Mutations in a nanobody designed against a Sporosarcina glutamine amidotransferase

Target, glutamine amidotransferase from Sporosarcina: MKPLIGITSDLDPNGETLVQSNYSRAILRAGGLPVVLPAGIEDINEICSRLDGLLLTGGGDVNPLVYGEEPHQEIGRLSPERDEMELALTKCMTDKDKPVLGICRGHQVLNVSFGGTLHQHIYSKLSAELVQHNQQAEREFATHSVDVIEGSKLAGFAGASEVQVNSLHLQAVNVVKAPLVVTAVAKDGVIEALESTEHRFVMGVQWHPEALMNRNDPTSLNLFKHFIEAAGQAY

Starting nanobody (numbered sequentially along the chain): QVQLQESGGGLVEAGGSLRLSCLGSGLISDLVITGWFRQAPGKEREFVASILRNGAFINYADSVKGRFTISRDNAKNTVYLQMSSLKPEDTAVYYCAGFDASANLVWGQGTQVTVSS

Folding the sequences together gives this model.
Amino acid sequence: MKPLIGITSDLDPNGETLVQSNYSRAILRAGGLPVVLPAGIEDINEICSRLDGLLLTGGGDVNPLVYGEEPHQEIGRLSPERDEMELALTKCMTDKDKPVLGICRGHQVLNVSFGGTLHQHIYSKLSAELVQHNQQAEREFATHSVDVIEGSKLAGFAGASEVQVNSLHLQAVNVVKAPLVVTAVAKDGVIEALESTEHRFVMGVQWHPEALMNRNDPTSLNLFKHFIEAAGQAY
Amino acid sequence: QVQLQESGGGLVEAGGSLRLSCLGSGLISDLVITGWFRQAPGKEREFVASILRNGAFINYADSVKGRFTISRDNAKNTVYLQMSSLKPEDTAVYYCAGFDASANLVWGQGTQVTVSS
Repeated sequence: MKPLIGITSDLDPNGETLVQSNYSRAILRAGGLPVVLPAGIEDINEICSRLDGLLLTGGGDVNPLVYGEEPHQEIGRLSPERDEMELALTKCMTDKDKPVLGICRGHQVLNVSFGGTLHQHIYSKLSAELVQHNQQAEREFATHSVDVIEGSKLAGFAGASEVQVNSLHLQAVNVVKAPLVVTAVAKDGVIEALESTEHRFVMGVQWHPEALMNRNDPTSLNLFKHFIEAAGQAY
Repeated sequence: QVQLQESGGGLVEAGGSLRLSCLGSGLISDLVITGWFRQAPGKEREFVASILRNGAFINYADSVKGRFTISRDNAKNTVYLQMSSLKPEDTAVYYCAGFDASANLVWGQGTQVTVSS
């Protein structure tokens, strides 16, 4: 029986539920059964009990009050109902040791759910010279490298210590708290991947592997394959 | 539009306790997240605690963990900050703040807490 994977979605200003189809296609290719979750669901325990895995998708900015900050003047669009639902659902899934994969915004939500913080706008808040993290190229193209930590799940999926990634973000992970550990960084020090040392599969990546799968990127294929395999295992 | 009003501040001896209240003029259930900030004389405003409307996520500044408890009572339309083991360093004006579902940020006027040594 295919694992049932919940995919979080955006709510646009017109009230429409939105999600890039690349997410569901990536789940299907890896052998999972995707379902889209609208923002604002209150029945967290019911949803959590029925899911085999959770995919936290991209979107706007995470509300800084959640991690203890006032909004920076450069903060982008906030989605408070997404924050509310996704933080609660992530906690429920991880408490049950069910697989969670966070992508872009979802990687940031994952970090915050474990008590970490974010840089609200990397180009306004960091003093270092940065690579371009909000690329001009189409999302299917990798545009910068990340260094992958030896011994991590990500290193195993990549088969390498350096991976080329796409980049479509202006926020980034700042403080990371146990059991999450950093598993990839860009050349400028921006954190690009996380994983838990205490869960079967809890990982976040700052880039968009679901878009790289359109070009059969091997690291992205392995990431989704192992996410779905973990979701199919008994707990 | 929700407006916030703090109360419960005052003078307290070190080691003592206070409970701050943040009352909404509209429904505080319209605020997806609420929290407390404080500003000591000559210092920048700093985060104290926050709580999601659904209660699933609570965050505390490291300096207050274990001493302060944030809670929310929708029936009384109020968010609380229970402060215990107070220190002179906790002396500040305490502000309540929140975001609604449309991401509008609202602030209260503040309430003074003074901790004598």

All structures and binding effects reported here are computed predictions, and none was measured.

(1) The double mutation I28S/V32I was examined, and predicted binding to the target was greatly enhanced. Both positions lie in the binder's CDR1. Residue 28 made no stable contact with the target as either isoleucine or serine. Val32 rested against the target's helical residues Pro80 and Glu84, and Ile32 kept the same partners. Its extra carbon may have filled the space against the proline ring and the aliphatic part of the glutamate more completely, but the two mutations were not separated, so neither could be given the credit. Both were carried into the parent sequence, the best design so far, against which the next mutant was compared.

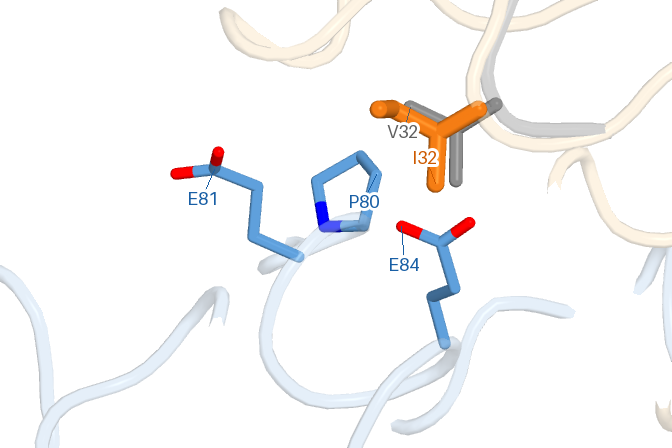
The binder's V32I mutation beside target Pro80, Glu81 and Glu84, with the old side chain in gray, the new one in orange and target residues in blue. In every panel, a dashed line is a polar contact in that particular model; the text follows the consensus of the predictions, so the two can differ.

(2) For F99Y, the predicted affinity went up. In the binder's CDR3, Phe99 lay against Asn63, Leu65, Pro71 and Leu78 of the target. Tyr99 retained Asn63, Leu65 and Leu78 but lost Pro71. Tyrosine preserves the aromatic ring and adds a hydroxyl, which could suit a site that mixes leucines with a polar asparagine. No new hydrogen bond appeared, however, and the contacts did not explain the gain. F99Y was added to the parent sequence.

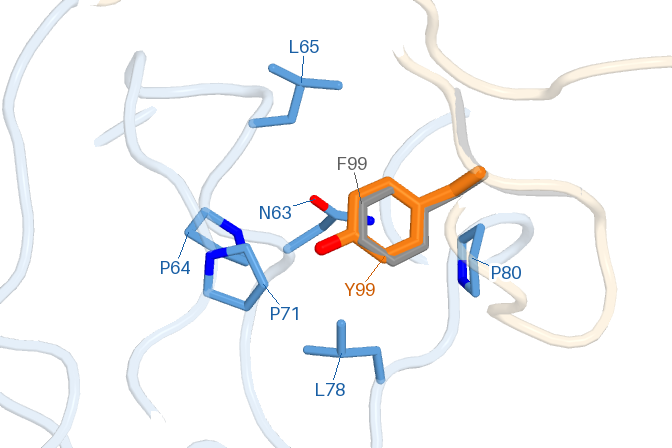
The binder's F99Y mutation with target Asn63, Pro64, Leu65, Pro71, Leu78 and Pro80.

(3) The prediction for I32Q was that binding fell sharply. The binder's Ile32 had sat against target Pro80 and Glu84, whereas the glutamine mutant could not be placed on the target with confidence, leaving its contacts unknown. A flexible side chain ending in an amide is probably a poor substitute for a compact, branched hydrocarbon against a proline ring. The parent sequence kept Ile32.

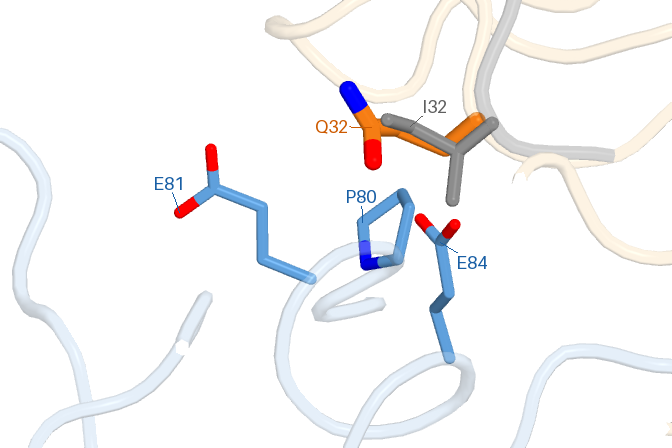
The binder's I32Q mutation with target Pro80, Glu81 and Glu84.

(4) L105I made predicted binding much weaker. Leu105, in the binder's CDR3, leaned on Pro71 in a target loop, while Ile105 had no lasting contact with the target. The two side chains are isomers of similar hydrophobicity, which pointed to shape as the cause. Isoleucine branches closer to the backbone and may have been unable to bring its bulk to the proline. Leu105 was retained.

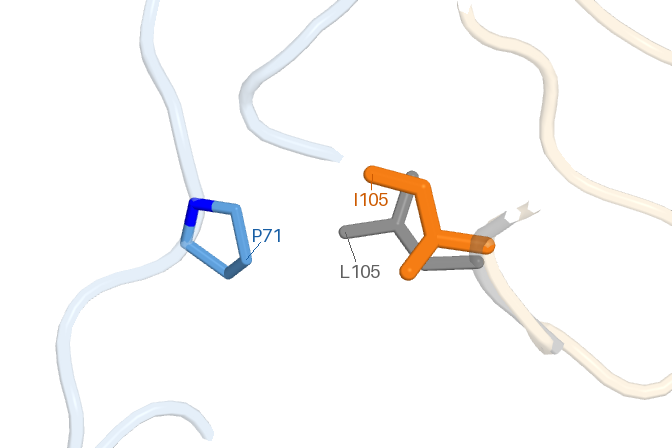
The binder's L105I mutation with target Pro71.

(5) With I33Y engineered into the binder, the target was predicted to find it a far looser partner. In the parent sequence, Ile33 of CDR1 touched target Asn63, Leu65 and Val66. Tyr33 kept Leu65 and Val66 and formed a hydrogen bond to the Leu65 backbone, but no longer reached Asn63. Elsewhere, binder Asp62 gained a salt bridge with target Lys177, binder Tyr99 met Pro80, and binder Leu105 met Leu65. Against these gains, the binder's Phe37 lost Glu70, its Phe47 lost Leu65, and its Ser50 lost the hydrogen bond to the Leu65 backbone. The large ring appeared to have shifted the binder around Leu65, exchanging established contacts for less useful ones. The mutation was not kept.

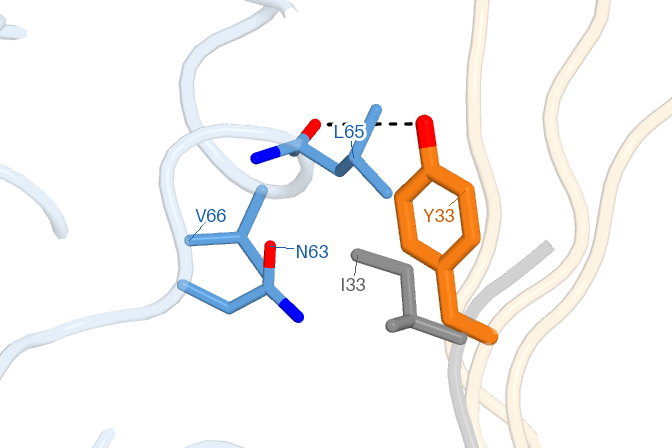
The binder's I33Y mutation with target Asn63, Leu65 and Val66.

(6) Taken on its own, T34S appeared to favor binding in the prediction. The binder's residue 34, in CDR1, only grazed target Leu65, whether as threonine or as serine. The visible change was next door, where binder Ile33 gained a contact with Asp83 in a target helix. Removing the threonine methyl group while keeping the hydroxyl may have let CDR1 settle closer to the target, so the benefit was probably indirect. T34S joined the parent sequence.

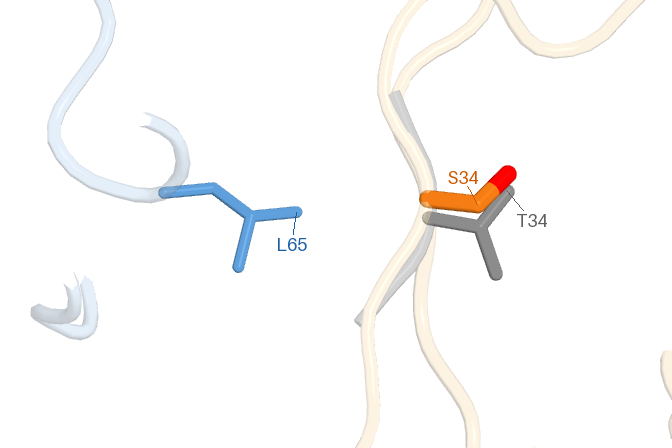
The binder's T34S mutation with target Leu65.

(7) The reversion Y99F was examined, and predicted binding was diminished. Phenylalanine at this CDR3 position kept the contacts of Tyr99 with target Asn63, Leu65 and Leu78 and regained Pro71. The result agreed with mutant 2, now with Ser34 present: tyrosine was preferred although phenylalanine touched more of the target. The hydroxyl thus seemed to contribute something that the contacts did not reveal. Tyr99 stayed in the parent sequence.

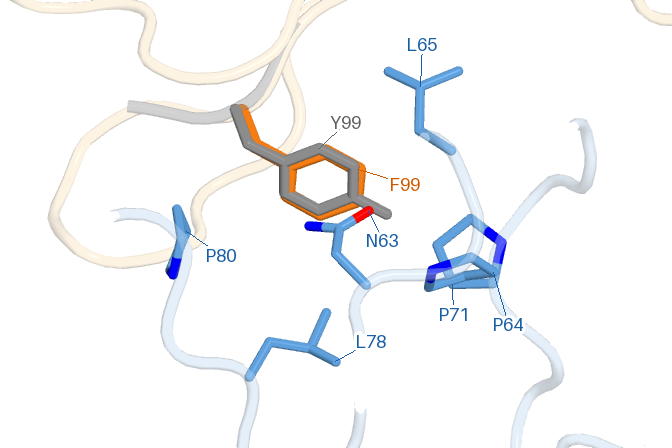
The binder's Y99F mutation with target Asn63, Pro64, Leu65, Pro71, Leu78 and Pro80.

(8) For L52N, the predicted affinity went down by a large margin. Leu52, in the binder's CDR2, lay across Glu84 and Leu87, about one turn apart on a target helix. No reliable binding arrangement was obtained with Asn52. Asparagine resembles leucine in outline but is polar, and it would be expected to give up favorable contacts with water while offering little to the hydrocarbon of Leu87. Leu52 was retained.

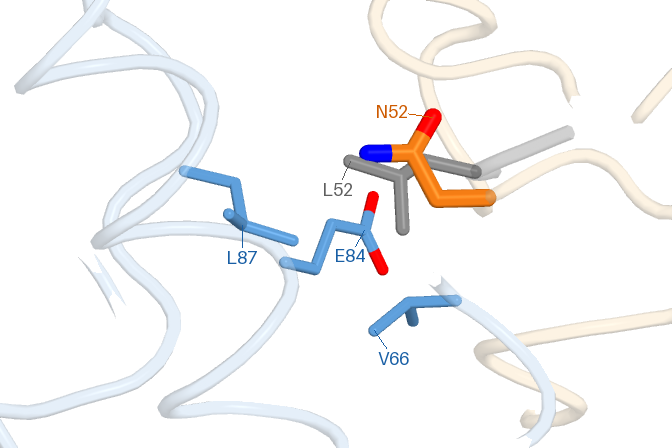
The binder's L52N mutation with target Val66, Glu84 and Leu87.

(9) The call for N54H was that predicted binding was down. Asn54, in the binder's CDR2, rested on target Glu84 and was linked to it by a backbone hydrogen bond. His54 still formed a hydrogen bond with Glu84, but its ring lay against target Glu42 instead. Binder Arg53 gained a salt bridge with Glu42, while binder Ile33 lost Asp83. The larger side chain may have drawn CDR2 toward Glu42 at the expense of the fit along the helix, a cost that the new salt bridge apparently did not repay. The parent sequence was unchanged.

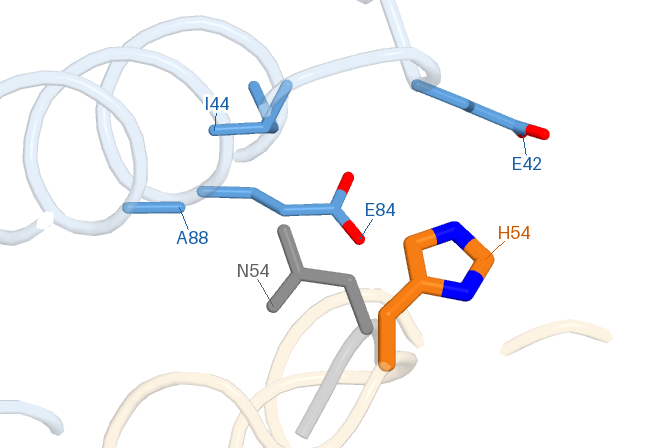
The binder's N54H mutation with target Glu42, Ile44, Glu84 and Ala88.

(10) N54D made binding much weaker in the prediction. The backbone hydrogen bond and close fit between binder Asn54 and target Glu84 were lost, and Asp54 placed its negative charge near that of the glutamate. The binder's Ile33 also lost Asp83, and its Ala56 lost Ala88. Because aspartate is nearly the same size as asparagine, charge repulsion was the likely cause, and would explain why this mutant fared worse than the histidine one. Asn54 was kept.

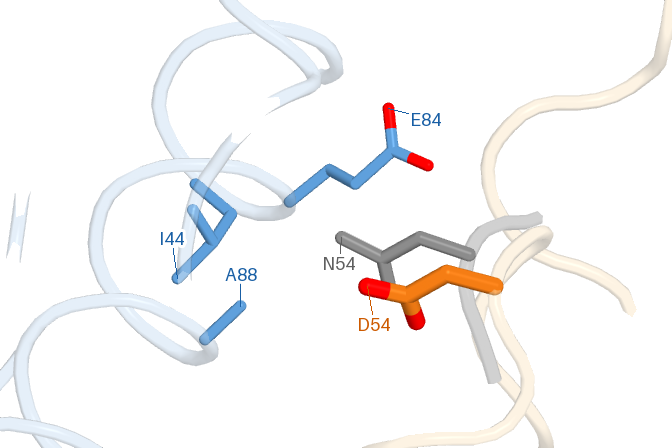
The binder's N54D mutation with target Ile44, Glu84 and Ala88.

(11) When S50F was introduced, the binder was predicted to become a much looser partner for the target. Ser50, in CDR2, sat against target Leu65 and formed a hydrogen bond to its backbone. Phe50, which has no hydroxyl, lost both interactions and touched Val66 instead. In addition, binder Phe47 lost Leu65, and binder Ile33 lost Pro80 and Asp83. As with Tyr33, an aromatic ring added beside Leu65 seemed to crowd a closely fitted region, despite the hydrophobic surface on offer. The parent sequence kept Ser50.

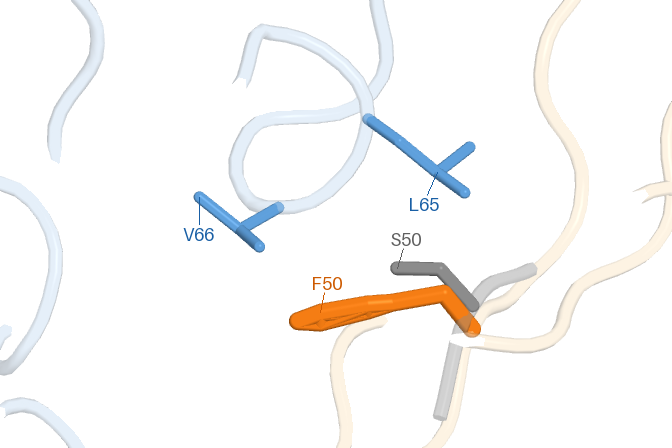
The binder's S50F mutation with target Leu65 and Val66.

(12) Taken as a pair, I33L/D100W appeared to disfavor predicted binding strongly. The binder's Ile33 reached from target Asn63, Leu65 and Val66 across to Pro80 and Asp83, whereas Leu33 held only Asn63, Leu65 and Val66. In CDR3, Asp100 merely brushed target Pro80, and Trp100 did no more despite its size. Altered branching at position 33 could have cost the reach to the helix bearing Pro80, or the tryptophan could have disturbed CDR3. Neither mutation was tested alone, so the loss could not be assigned, and both were discarded.

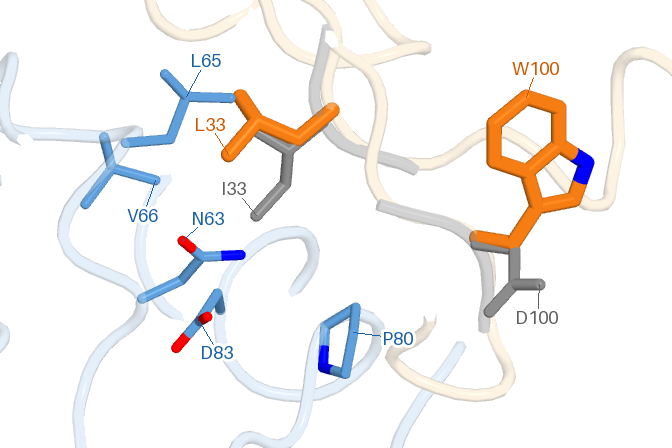
The binder's I33L/D100W mutations with target Asn63, Leu65, Val66, Pro80 and Asp83.

(13) The combination Y99W/L105I was examined, and predicted binding was greatly diminished. In the parent CDR3, Tyr99 contacted target Asn63, Leu65 and Leu78, and Leu105 contacted Pro71. How the mutant would sit on the target was too uncertain for new contacts to be described. L105I alone had caused a large drop in mutant 4 and may have sufficed here, so the effect of the bulkier Trp99 remained unresolved. Neither mutation was carried forward.

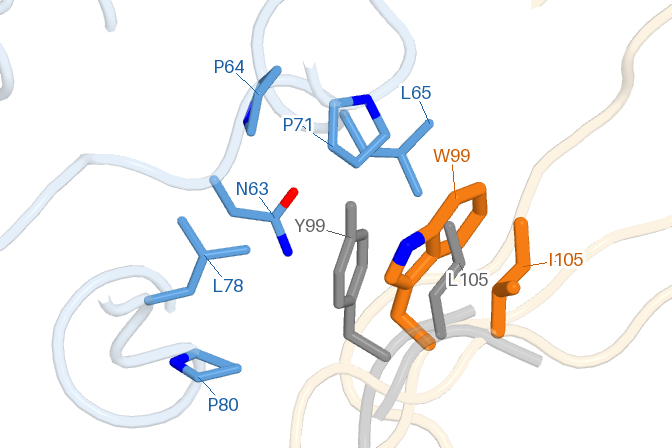
The binder's Y99W/L105I mutations with target Asn63, Pro64, Leu65, Pro71, Leu78 and Pro80.

(14) For A101F/L105P, the predicted affinity went steeply down. Both positions are in the binder's CDR3, where Ala101 had rested on target Glu81 and Leu105 on Pro71. Modelling gave no trustworthy placement for this mutant. Phenylalanine may have been too large for the space beside Glu81, and proline would both shorten the side chain at 105 and constrain the backbone. Their separate effects were unknown, and the parent sequence was left unchanged.

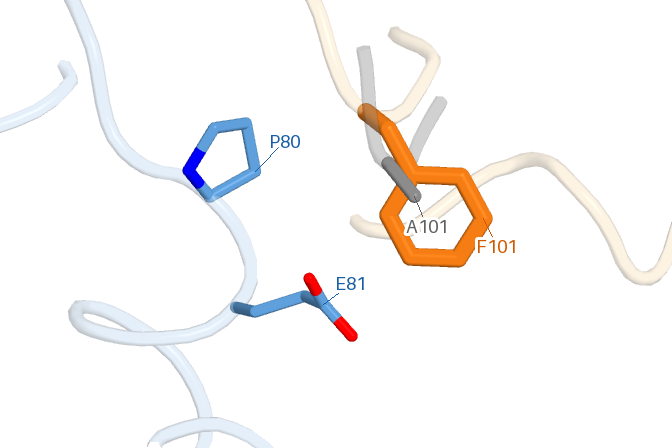
The binder's A101F mutation with target Pro80 and Glu81.

The best design overall was mutant 6, which carried I28S/V32I/T34S/F99Y. It was predicted to bind far better than the starting nanobody, and its interface was modelled with confidence.

Final sequence: QVQLQESGGGLVEAGGSLRLSCLGSGLSSDLIISGWFRQAPGKEREFVASILRNGAFINYADSVKGRFTISRDNAKNTVYLQMSSLKPEDTAVYYCAGYDASANLVWGQGTQVTVSS

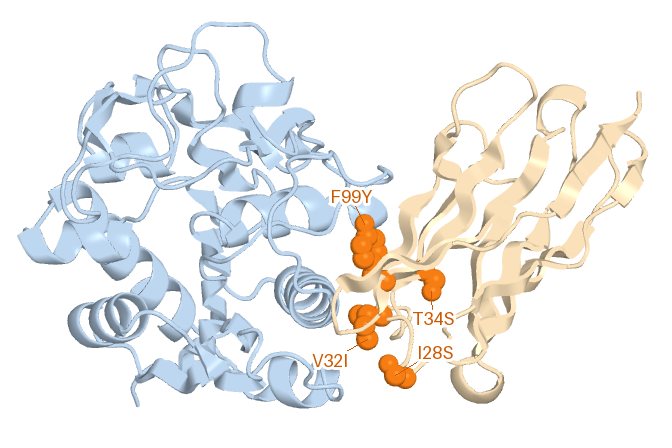
The whole final complex, with the target in pale blue, the binder in pale orange and the side chains that differ from the start as orange spheres.

Overall, the predictions favored a binder that fitted closely around the target's Leu65 and Val66 and along its helix from Pro80 to Ala88. On the binder, they favored aliphatic side chains of the appropriate shape: Ile32 against Pro80 and Glu84, Ile33 spanning Leu65 to Asp83, Leu52 against Leu87, and Leu105 against Pro71. Small hydroxyl-bearing residues suited position 50, which bonded to the Leu65 backbone, and position 34, where serine outperformed threonine. Tyrosine was preferred to phenylalanine at 99, and neutral, compact asparagine was the best residue tried at 54, beside Glu84.

Other binder contacts persisted but were not tested by mutation. These included the framework aromatics Phe37, Phe47 and Trp107 along the stretch from Leu65 to Glu70, Phe57 against Val66, Leu87, Val112 and Ser113, and the salt bridges from Arg45 to Glu70 and Arg53 to Glu84. The predictions argued against polar amides at binder positions 32 and 52, aromatic rings at 33 and 50, isoleucine at 105, and histidine or, above all, a negative charge at 54. New contacts, even hydrogen bonds and salt bridges, did not improve predicted binding when they came with a loss of the existing fit.